# Fitting a helical minibinder to glutathione transferase lambda 2

How do you hold on to a protein surface that mixes oily side chains with charged ones? Covering the oily patches releases water, but a charge covered along with them needs a partner to make up for the water it loses. That is the problem posed by this largely helical site on glutathione transferase lambda 2, from flowering plants (Mesangiospermae).

The target sequence, possibly one domain of the protein: MQDPDKRQFAEELLSYTDSFNKGVITSFKADGMNDAGAAFDYIEMALSKFDDGPFFLGQFSLVDIAYAPFIERFQPFLLDVKKYDIKAGRPKLATWIEEMNKNEAYKQTSLDPEEYIATYKKRFLAQL

The starting 79-residue minibinder: EEEEEEEDDDGGDSELERAKRRGLRRLRRELRRFNRQLIDLERELKEERANNEPIDLDEEDADLEIDMVQVEALVAQLR

Predicted structure:
Amino acid sequence: MQDPDKRQFAEELLSYTDSFNKGVITSFKADGMNDAGAAFDYIEMALSKFDDGPFFLGQFSLVDIAYAPFIERFQPFLLDVKKYDIKAGRPKLATWIEEMNKNEAYKQTSLDPEEYIATYKKRFLAQL
Amino acid sequence: EEEEEEEDDDGGDSELERAKRRGLRRLRRELRRFNRQLIDLERELKEERANNEPIDLDEEDADLEIDMVQVEALVAQLR
């Protein structure tokens, strides 16, 4: 890693994934979106850390790959079920999602949003 | 590196390829933790309604494998 600040921040972001996921998942059953909102606000701030590109470390890195599967699953479910648009008020996150969708491997391996919604509705809303 | 240096020098792997393998192992552990969090949530929701309702666990690894296919494809593009 040529930049020690980027190396340190990469480790912080990779270590944060557990707390990020827990915060978002907790909001699946909660009345409010406070925990998910805090998690996505942190991600928005993290995407503002470096200005040499749209990815977490500026350039595409392992950190983007770590977060992509989680955000891909959360975005459509939260919008459909909680009416919560994770991109609203988060322009860096909106840009990051757009840039990830330009990646051919990511695009080819992504599922349709409706498949993620159907899966999580079956698992969680049938119980509610 | 004590954990990810299981093979000192396995006959030709570059530092780049070893770093990719370490990254994949880390990402797989994170995805397993995520799947566990989802399972815990399912159990919590079922306890709020009724206990002893069976849970279909057959799809646990299917969600993980889908994420790993995407992750492997993305990791191959690094560099």

All structures and outcomes here are computed by a prediction model, and real binding may differ. Each candidate carries one or two mutations in the binder and is compared with the baseline, the best design so far. The binder meets the target with two helices.

## 1. Binder position 33

What would you expect arginine 33 to tyrosine to do to binding strength, if anything?

Prediction: Probably weaken it. In the first helix, Arg33 only grazes the target's Asp18, yet with tyrosine the model cannot place the binder reliably. So faint a contact does not explain the loss.

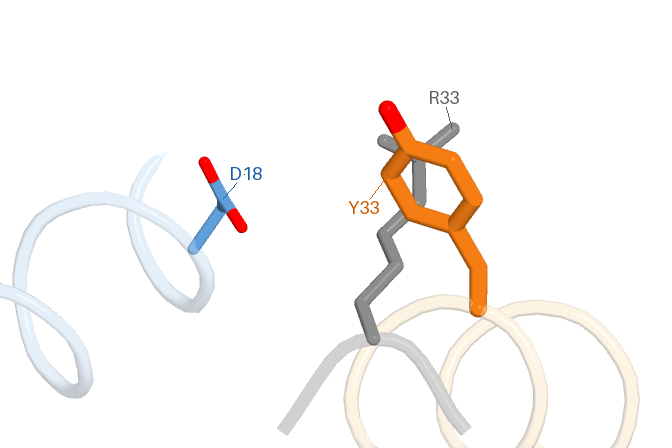
Arginine 33 to tyrosine near Asp18, with the old side chain gray, the new one orange and target residues blue. Each close-up shows one of several predicted models, with close polar atoms joined by dashes; the text goes by what most predictions agree on, which may be fewer bonds.

## 2. Binder positions 42 and 74

Is glutamate 42 to arginine, with leucine 74 to valine, enhancing, neutral or detrimental for affinity?

Prediction: Detrimental. Glu42, in the first helix, forms a salt bridge with the target's Arg123, while Leu74, in the second, rests on Phe60, Ile65 and Tyr106. The candidate has no dependable bound arrangement. Charge repulsion, valine's shorter reach or both could be responsible.

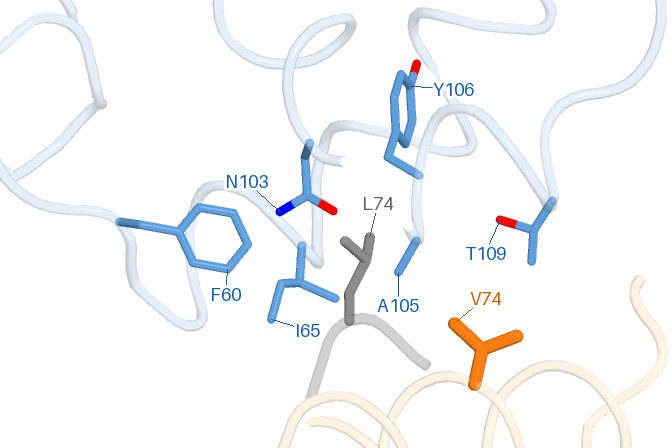
Leucine 74 to valine, overlaid on the earlier pose, near target Phe60, Ile65 and Tyr106.

## 3. Binder positions 31 and 78

Does leucine 31 to methionine, with leucine 78 to lysine, make a worse binder than the baseline?

Prediction: Yes, a worse one. Leu31, in the first helix, touches the target's Phe70, and Leu78, in the tail, covers Phe60, Ser61 and Ile65. The candidate's placement is uncertain. A charge on that oily patch could be costly, but the mutations cannot be judged separately.

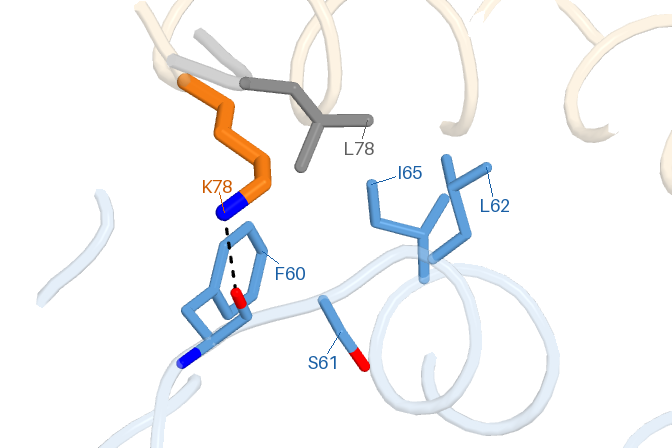
Leucine 78 to lysine beside target Phe60, Ser61, Leu62 and Ile65.

## 4. Binder position 26

Will arginine 26 to lysine let the binder engage the target more strongly?

Prediction: No, less strongly. From the first helix, Arg26 pairs with the target's Glu11 and lies against Leu14. Lysine keeps the charge but yields no trustworthy complex, suggesting that arginine's reach or its flat, hydrogen-bonding guanidinium group matters.

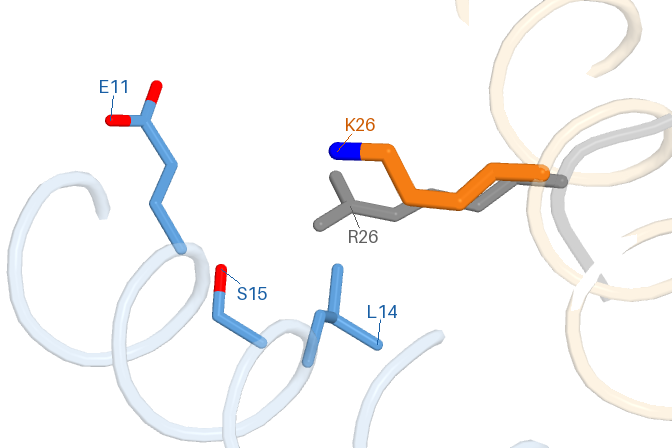
Arginine 26 to lysine beside target Glu11, Leu14 and Ser15.

## 5. Binder positions 27 and 44

Would adopting leucine 27 to phenylalanine and glutamate 44 to aspartate improve our hold on the target?

Prediction: No, a setback. Along the first helix, Leu27 nestles against the target's Leu62, Ile65 and Ala66, and Glu44 pairs with Lys29. The model cannot settle how this candidate docks. The ring may crowd its neighbours, or the shorter acid may fall short of the lysine.

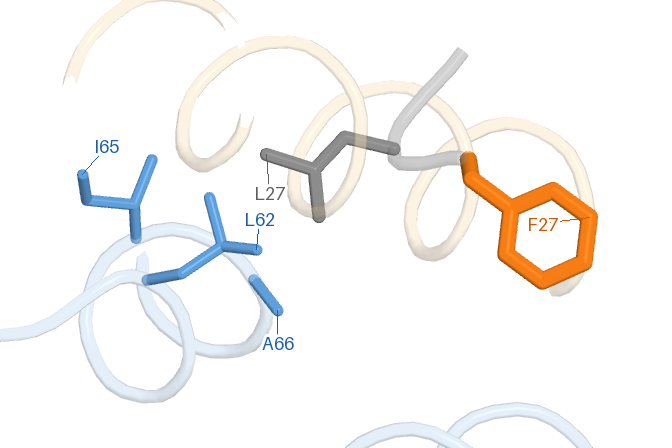
Leucine 27 to phenylalanine, overlaid on the earlier pose, near target Leu62, Ile65 and Ala66.

## 6. Binder position 26

How would you describe the impact of arginine 26 to asparagine on binding?

Prediction: Negative, most likely. Short, neutral asparagine cannot reproduce the salt bridge to the target's Glu11, and no reliable placement emerges. As with lysine, the inference is that this spot wants arginine's length and head group.

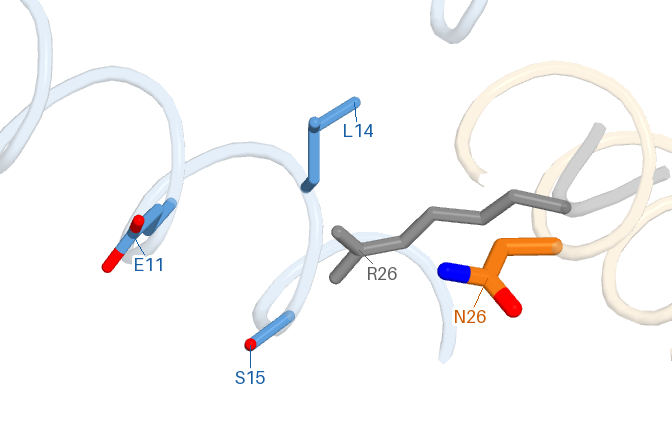
Arginine 26 to asparagine beside target Glu11, Leu14 and Ser15.

## 7. Binder position 37

What should glutamine 37 to methionine do to the strength of binding?

Prediction: Probably strengthen it greatly. In the first helix, Gln37 hydrogen-bonds to the backbone of the target's Asp18 and touches Lys22. Methionine gives up that bond but lies across Asp18, Asn21, Lys22 and Ile25. Even polar residues have carbon-rich flanks, and a flexible, nonpolar chain seems to cover them well.

Nearby, the binder's Glu30 gains a hydrogen bond to Thr17, Leu31 reaches Pro69 and Phe34 reaches Arg73. This candidate becomes the baseline.

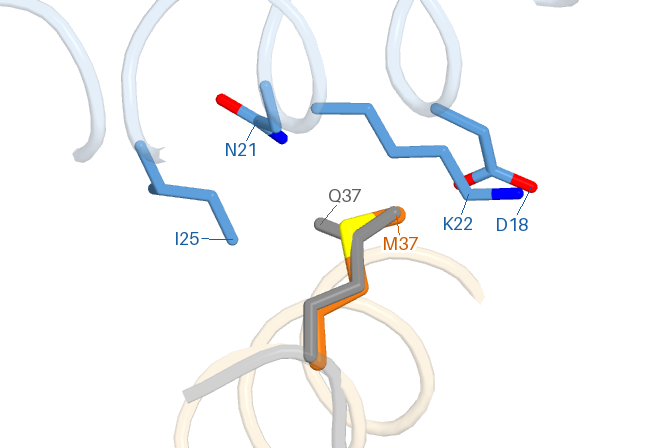
Glutamine 37 to methionine among target Asp18, Asn21, Lys22 and Ile25.

## 8. Binder positions 26 and 51

Would you class arginine 26 to glutamate, with asparagine 51 to arginine, as enhancing, neutral or detrimental for affinity?

Prediction: Strongly detrimental. Arg26 now hydrogen-bonds to the target's Ser15 besides meeting Glu11 and Leu14, while Asn51, in a loop, just brushes Gln127. Neither replacement keeps a stable contact. Putting an acid opposite Glu11 is the likelier culprit, though this pair cannot prove it.

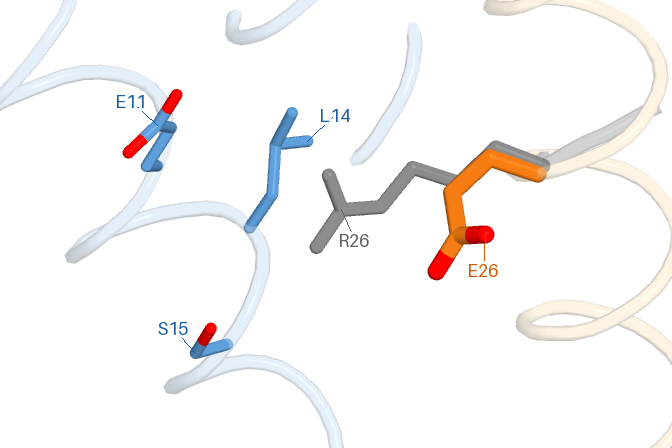
Arginine 26 to glutamate beside target Glu11, Leu14 and Ser15.

## 9. Binder position 74

Is the leucine 74 to isoleucine candidate worse at binding than the baseline?

Prediction: Yes, much worse. Leu74 sits among the target's Phe60, Ile65, Ala105 and Tyr106, and its isomer leaves the docking unresolved. Isoleucine branches closer to the backbone, so shape appears to count here as well as oiliness.

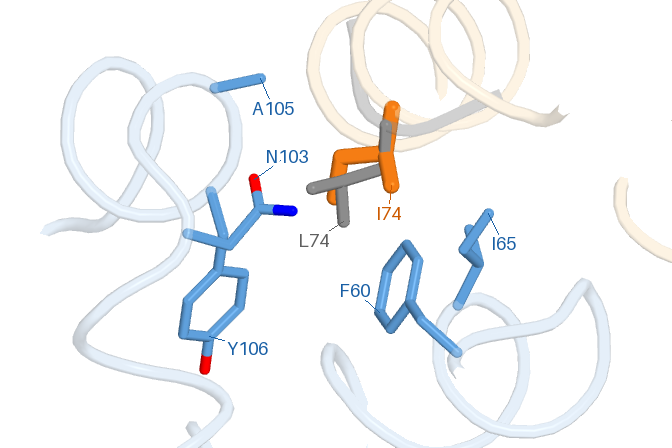
Leucine 74 to isoleucine among target Phe60, Ile65, Ala105 and Tyr106.

## 10. Binder position 33

Will arginine 33 to methionine give the binder a firmer grip?

Prediction: No, a far weaker one. In this baseline Arg33 forms a salt bridge with the target's Asp18, which methionine hardly reaches. The binder's Leu38 gains Tyr120, but Leu31 loses Phe70. Both replacements tried here remove the positive charge, which Asp18 seems to favor.

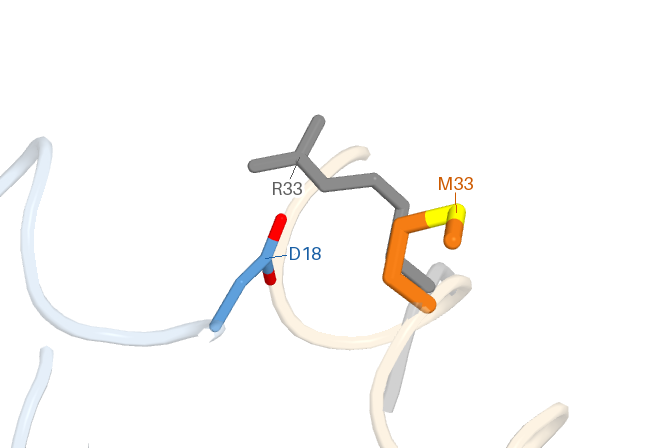
Arginine 33 to methionine beside target Asp18.

## 11. Binder position 74

Would trading the baseline for the leucine 74 to phenylalanine candidate improve binding?

Prediction: No, a major setback. An aromatic ring might seem good company for the target's Phe60 and Tyr106, yet the model finds no convincing fit. The space that takes leucine may not accept a broad, rigid ring.

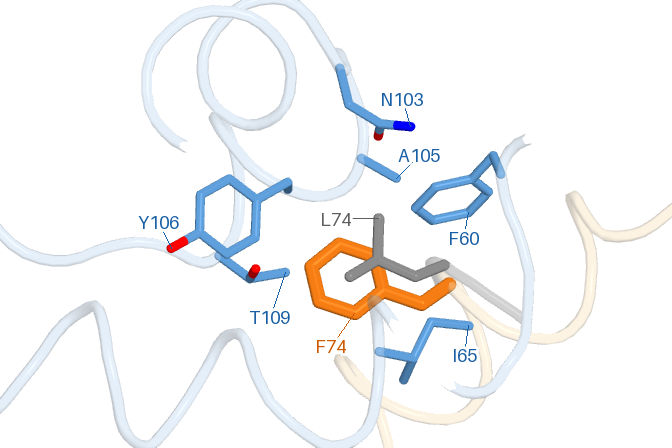
Leucine 74 to phenylalanine near target Phe60, Ile65, Ala105 and Tyr106.

## 12. Binder positions 27 and 74

What impact do leucine 27 to lysine and leucine 74 to glutamate together have on binding?

Prediction: Very negative, most likely. Both leucines touch the oily patch around the target's Ile65, and with charges in their places the binder has no credible position. Burying unpaired charge is a plausible cause, though each mutation's share is unknown.

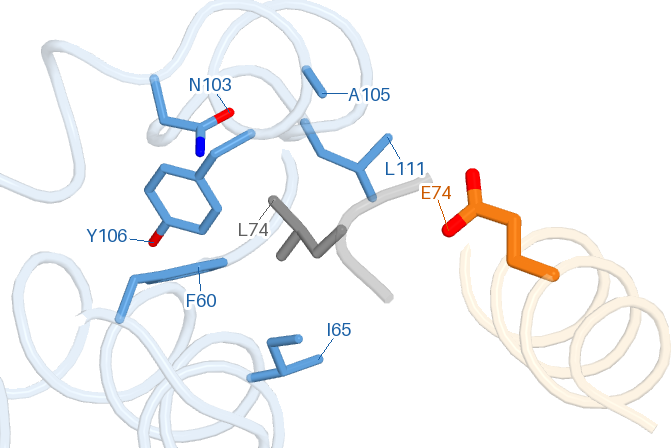
Leucine 74 to glutamate, overlaid on the earlier pose, near target Phe60, Ile65 and Tyr106.

## 13. Binder position 42

What would you expect of glutamate 42 to tryptophan, as far as binding goes?

Prediction: Probably weaker binding. Tryptophan trades the salt bridge with the target's Arg123 for contact with Phe77, Tyr120 and Phe124, and the binder's Glu59 takes up Arg123. However, Leu31 loses Phe70, Arg33 its packing on Asp18, and Met37 loses Asn21. The new aromatic contacts apparently do not repay these losses.

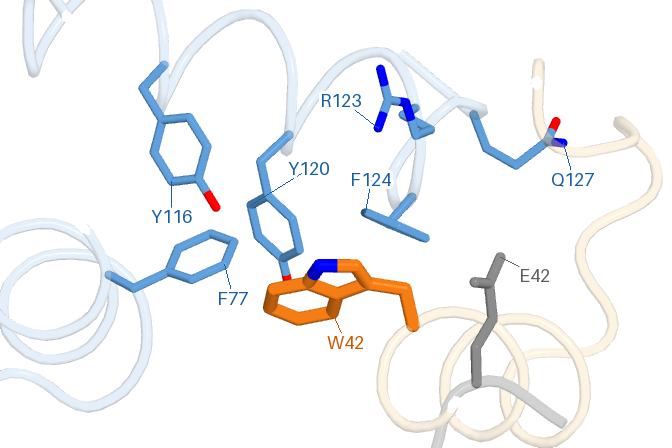
Glutamate 42 to tryptophan near target Phe77, Tyr120, Arg123 and Phe124.

## 14. Binder position 74

Is leucine 74 to tyrosine enhancing, neutral or detrimental for affinity?

Prediction: Strongly detrimental. Tyrosine brings a ring and a hydroxyl to leucine's seat between the target's Phe60, Ile65 and Tyr106, and the modelled complex is unreliable. Alongside isoleucine and phenylalanine, this suggests a close fit to leucine's shape.

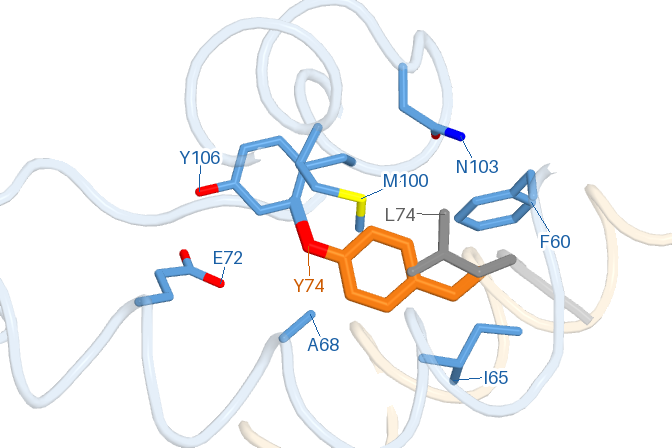
Leucine 74 to tyrosine near target Phe60, Ile65 and Tyr106.

## 15. Binder position 70

Does glutamine 70 to lysine leave the binder worse at binding than the baseline?

Prediction: No, it is better. From the second helix, Gln70 hydrogen-bonds to the target's Glu72, Thr109 and Ser110. Lysine turns the Glu72 contact into a salt bridge, keeps the other bonds and adds bonds to the backbone of Tyr106 and Thr109. A positive tip plausibly suits this cluster of oxygens. The binder's Glu59 also pairs with Arg123, and the candidate becomes the baseline.

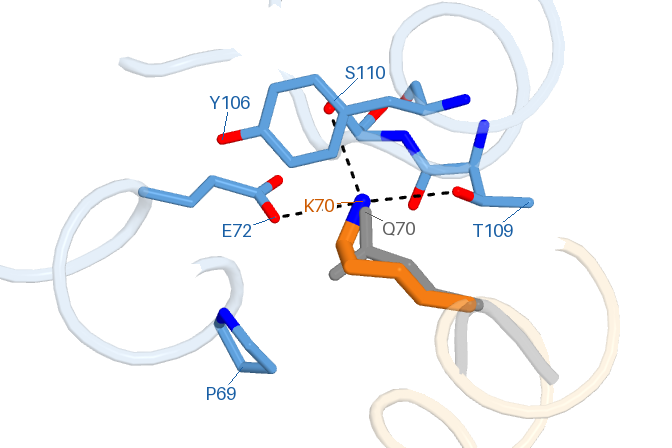
Glutamine 70 to lysine among target Glu72, Tyr106, Thr109 and Ser110.

## 16. Binder positions 60 and 63

Will glutamate 60 to alanine, with aspartate 63 to glutamine, let the binder engage more strongly?

Prediction: Yes, more strongly. In the second helix, Glu60 has no lasting contact and Asp63 pairs with the target's Arg123. Afterwards Ala60 skims Arg123, while Gln63 lightly touches Arg73, Leu111, Tyr116 and Thr119.

Elsewhere on the binder, Glu59 switches from Arg123 to Lys122, Leu38 gains Tyr120, Asp67 gains Pro69 and Lys70 loses Ser110. Thinning a crowd of acids may help the helices settle, but the contacts offer no clear explanation and neither mutation can claim the credit. Both enter the baseline.

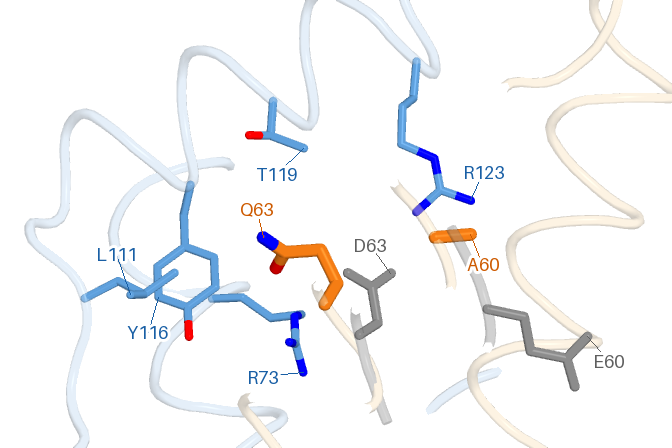
Aspartate 63 to glutamine and glutamate 60 to alanine near target Arg73, Leu111, Tyr116, Thr119 and Arg123.

## 17. Binder position 42

Would switching to the glutamate 42 to tyrosine candidate improve our hold on the target?

Prediction: No, a large setback. Tyrosine keeps contact with the target's Phe124 but loses Arg123. The binder's Arg49 also drops its bond to the Phe124 backbone, although Lys70 regains bonds to Tyr106 and Ser110. As with tryptophan, a ring seems a poor substitute for the salt bridge.

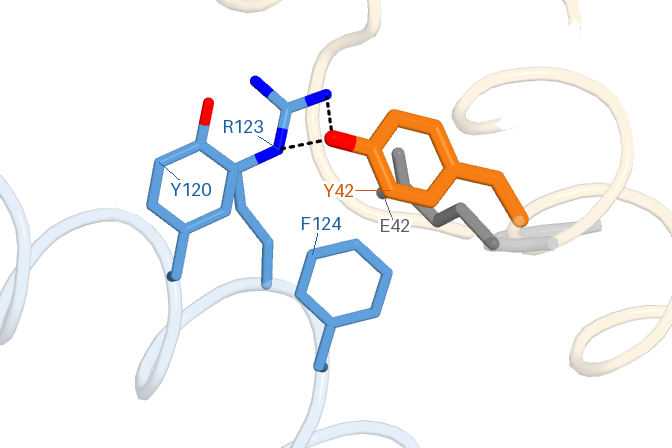
Glutamate 42 to tyrosine near target Tyr120, Arg123 and Phe124.

## 18. Binder position 45

How would you describe the effect of leucine 45 to isoleucine on binding?

Prediction: Negligible, most likely. Late in the first helix, either side chain rests on the target's Lys29 and Phe124. The binder's Glu48 gains a salt bridge to Lys29 while Arg49 loses its bond to the Phe124 backbone, changes that may offset each other. The baseline keeps leucine.

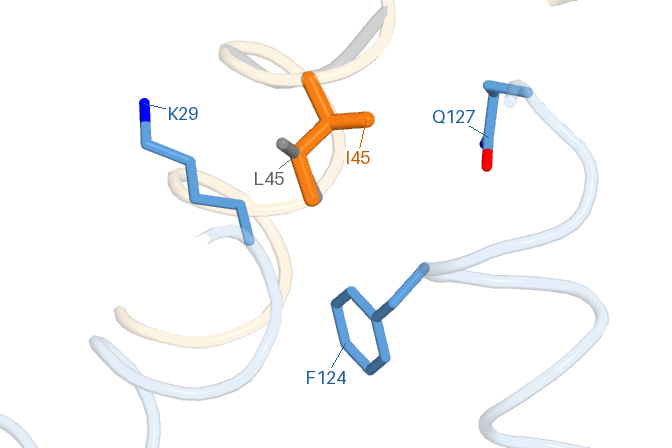
Leucine 45 to isoleucine near target Lys29, Phe124 and Gln127.

## What this target wants

The best design is candidate 16, which carries glutamine 37 to methionine, glutamate 60 to alanine, aspartate 63 to glutamine and glutamine 70 to lysine. It is predicted to bind far better than the starting design, with a confidently modelled interface.

Its sequence: EEEEEEEDDDGGDSELERAKRRGLRRLRRELRRFNRMLIDLERELKEERANNEPIDLDEADAQLEIDMVKVEALVAQLR

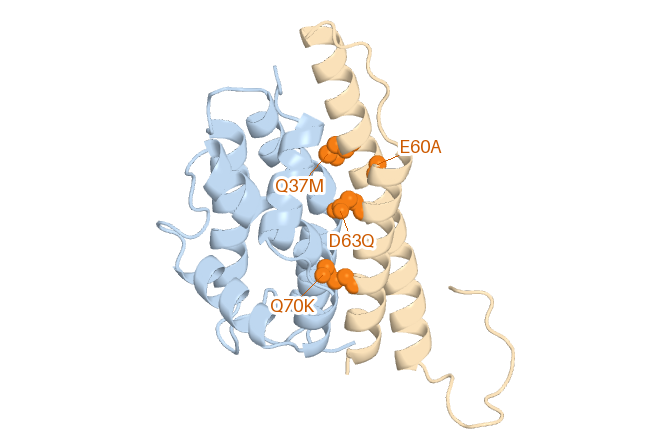
The final complex, with the target pale blue, the binder pale orange and side chains changed from the start as orange spheres.

The predictions favor a nonpolar core. The binder's Leu27, Leu74 and Leu78 surround the target's Ile65, Leu31 and Phe34 cover Phe70, and Leu38, Leu41 and Leu45 meet Phe124. Binder position 37 prefers methionine to glutamine, and position 45 accepts isoleucine, whereas position 74 tolerates no tested substitute for leucine.

Around that core they favor matched charges: the binder's Arg26 opposite Glu11, Arg33 opposite Asp18, Glu42 opposite Arg123 and Lys70 opposite Glu72. Neutral residues at binder positions 60 and 63 are favored as a pair. The predictions argue against replacing either of those arginines, putting rings at binder position 42 or 74 and, less certainly because those mutations come in pairs, placing charges on the oily patch around the target's Ile65.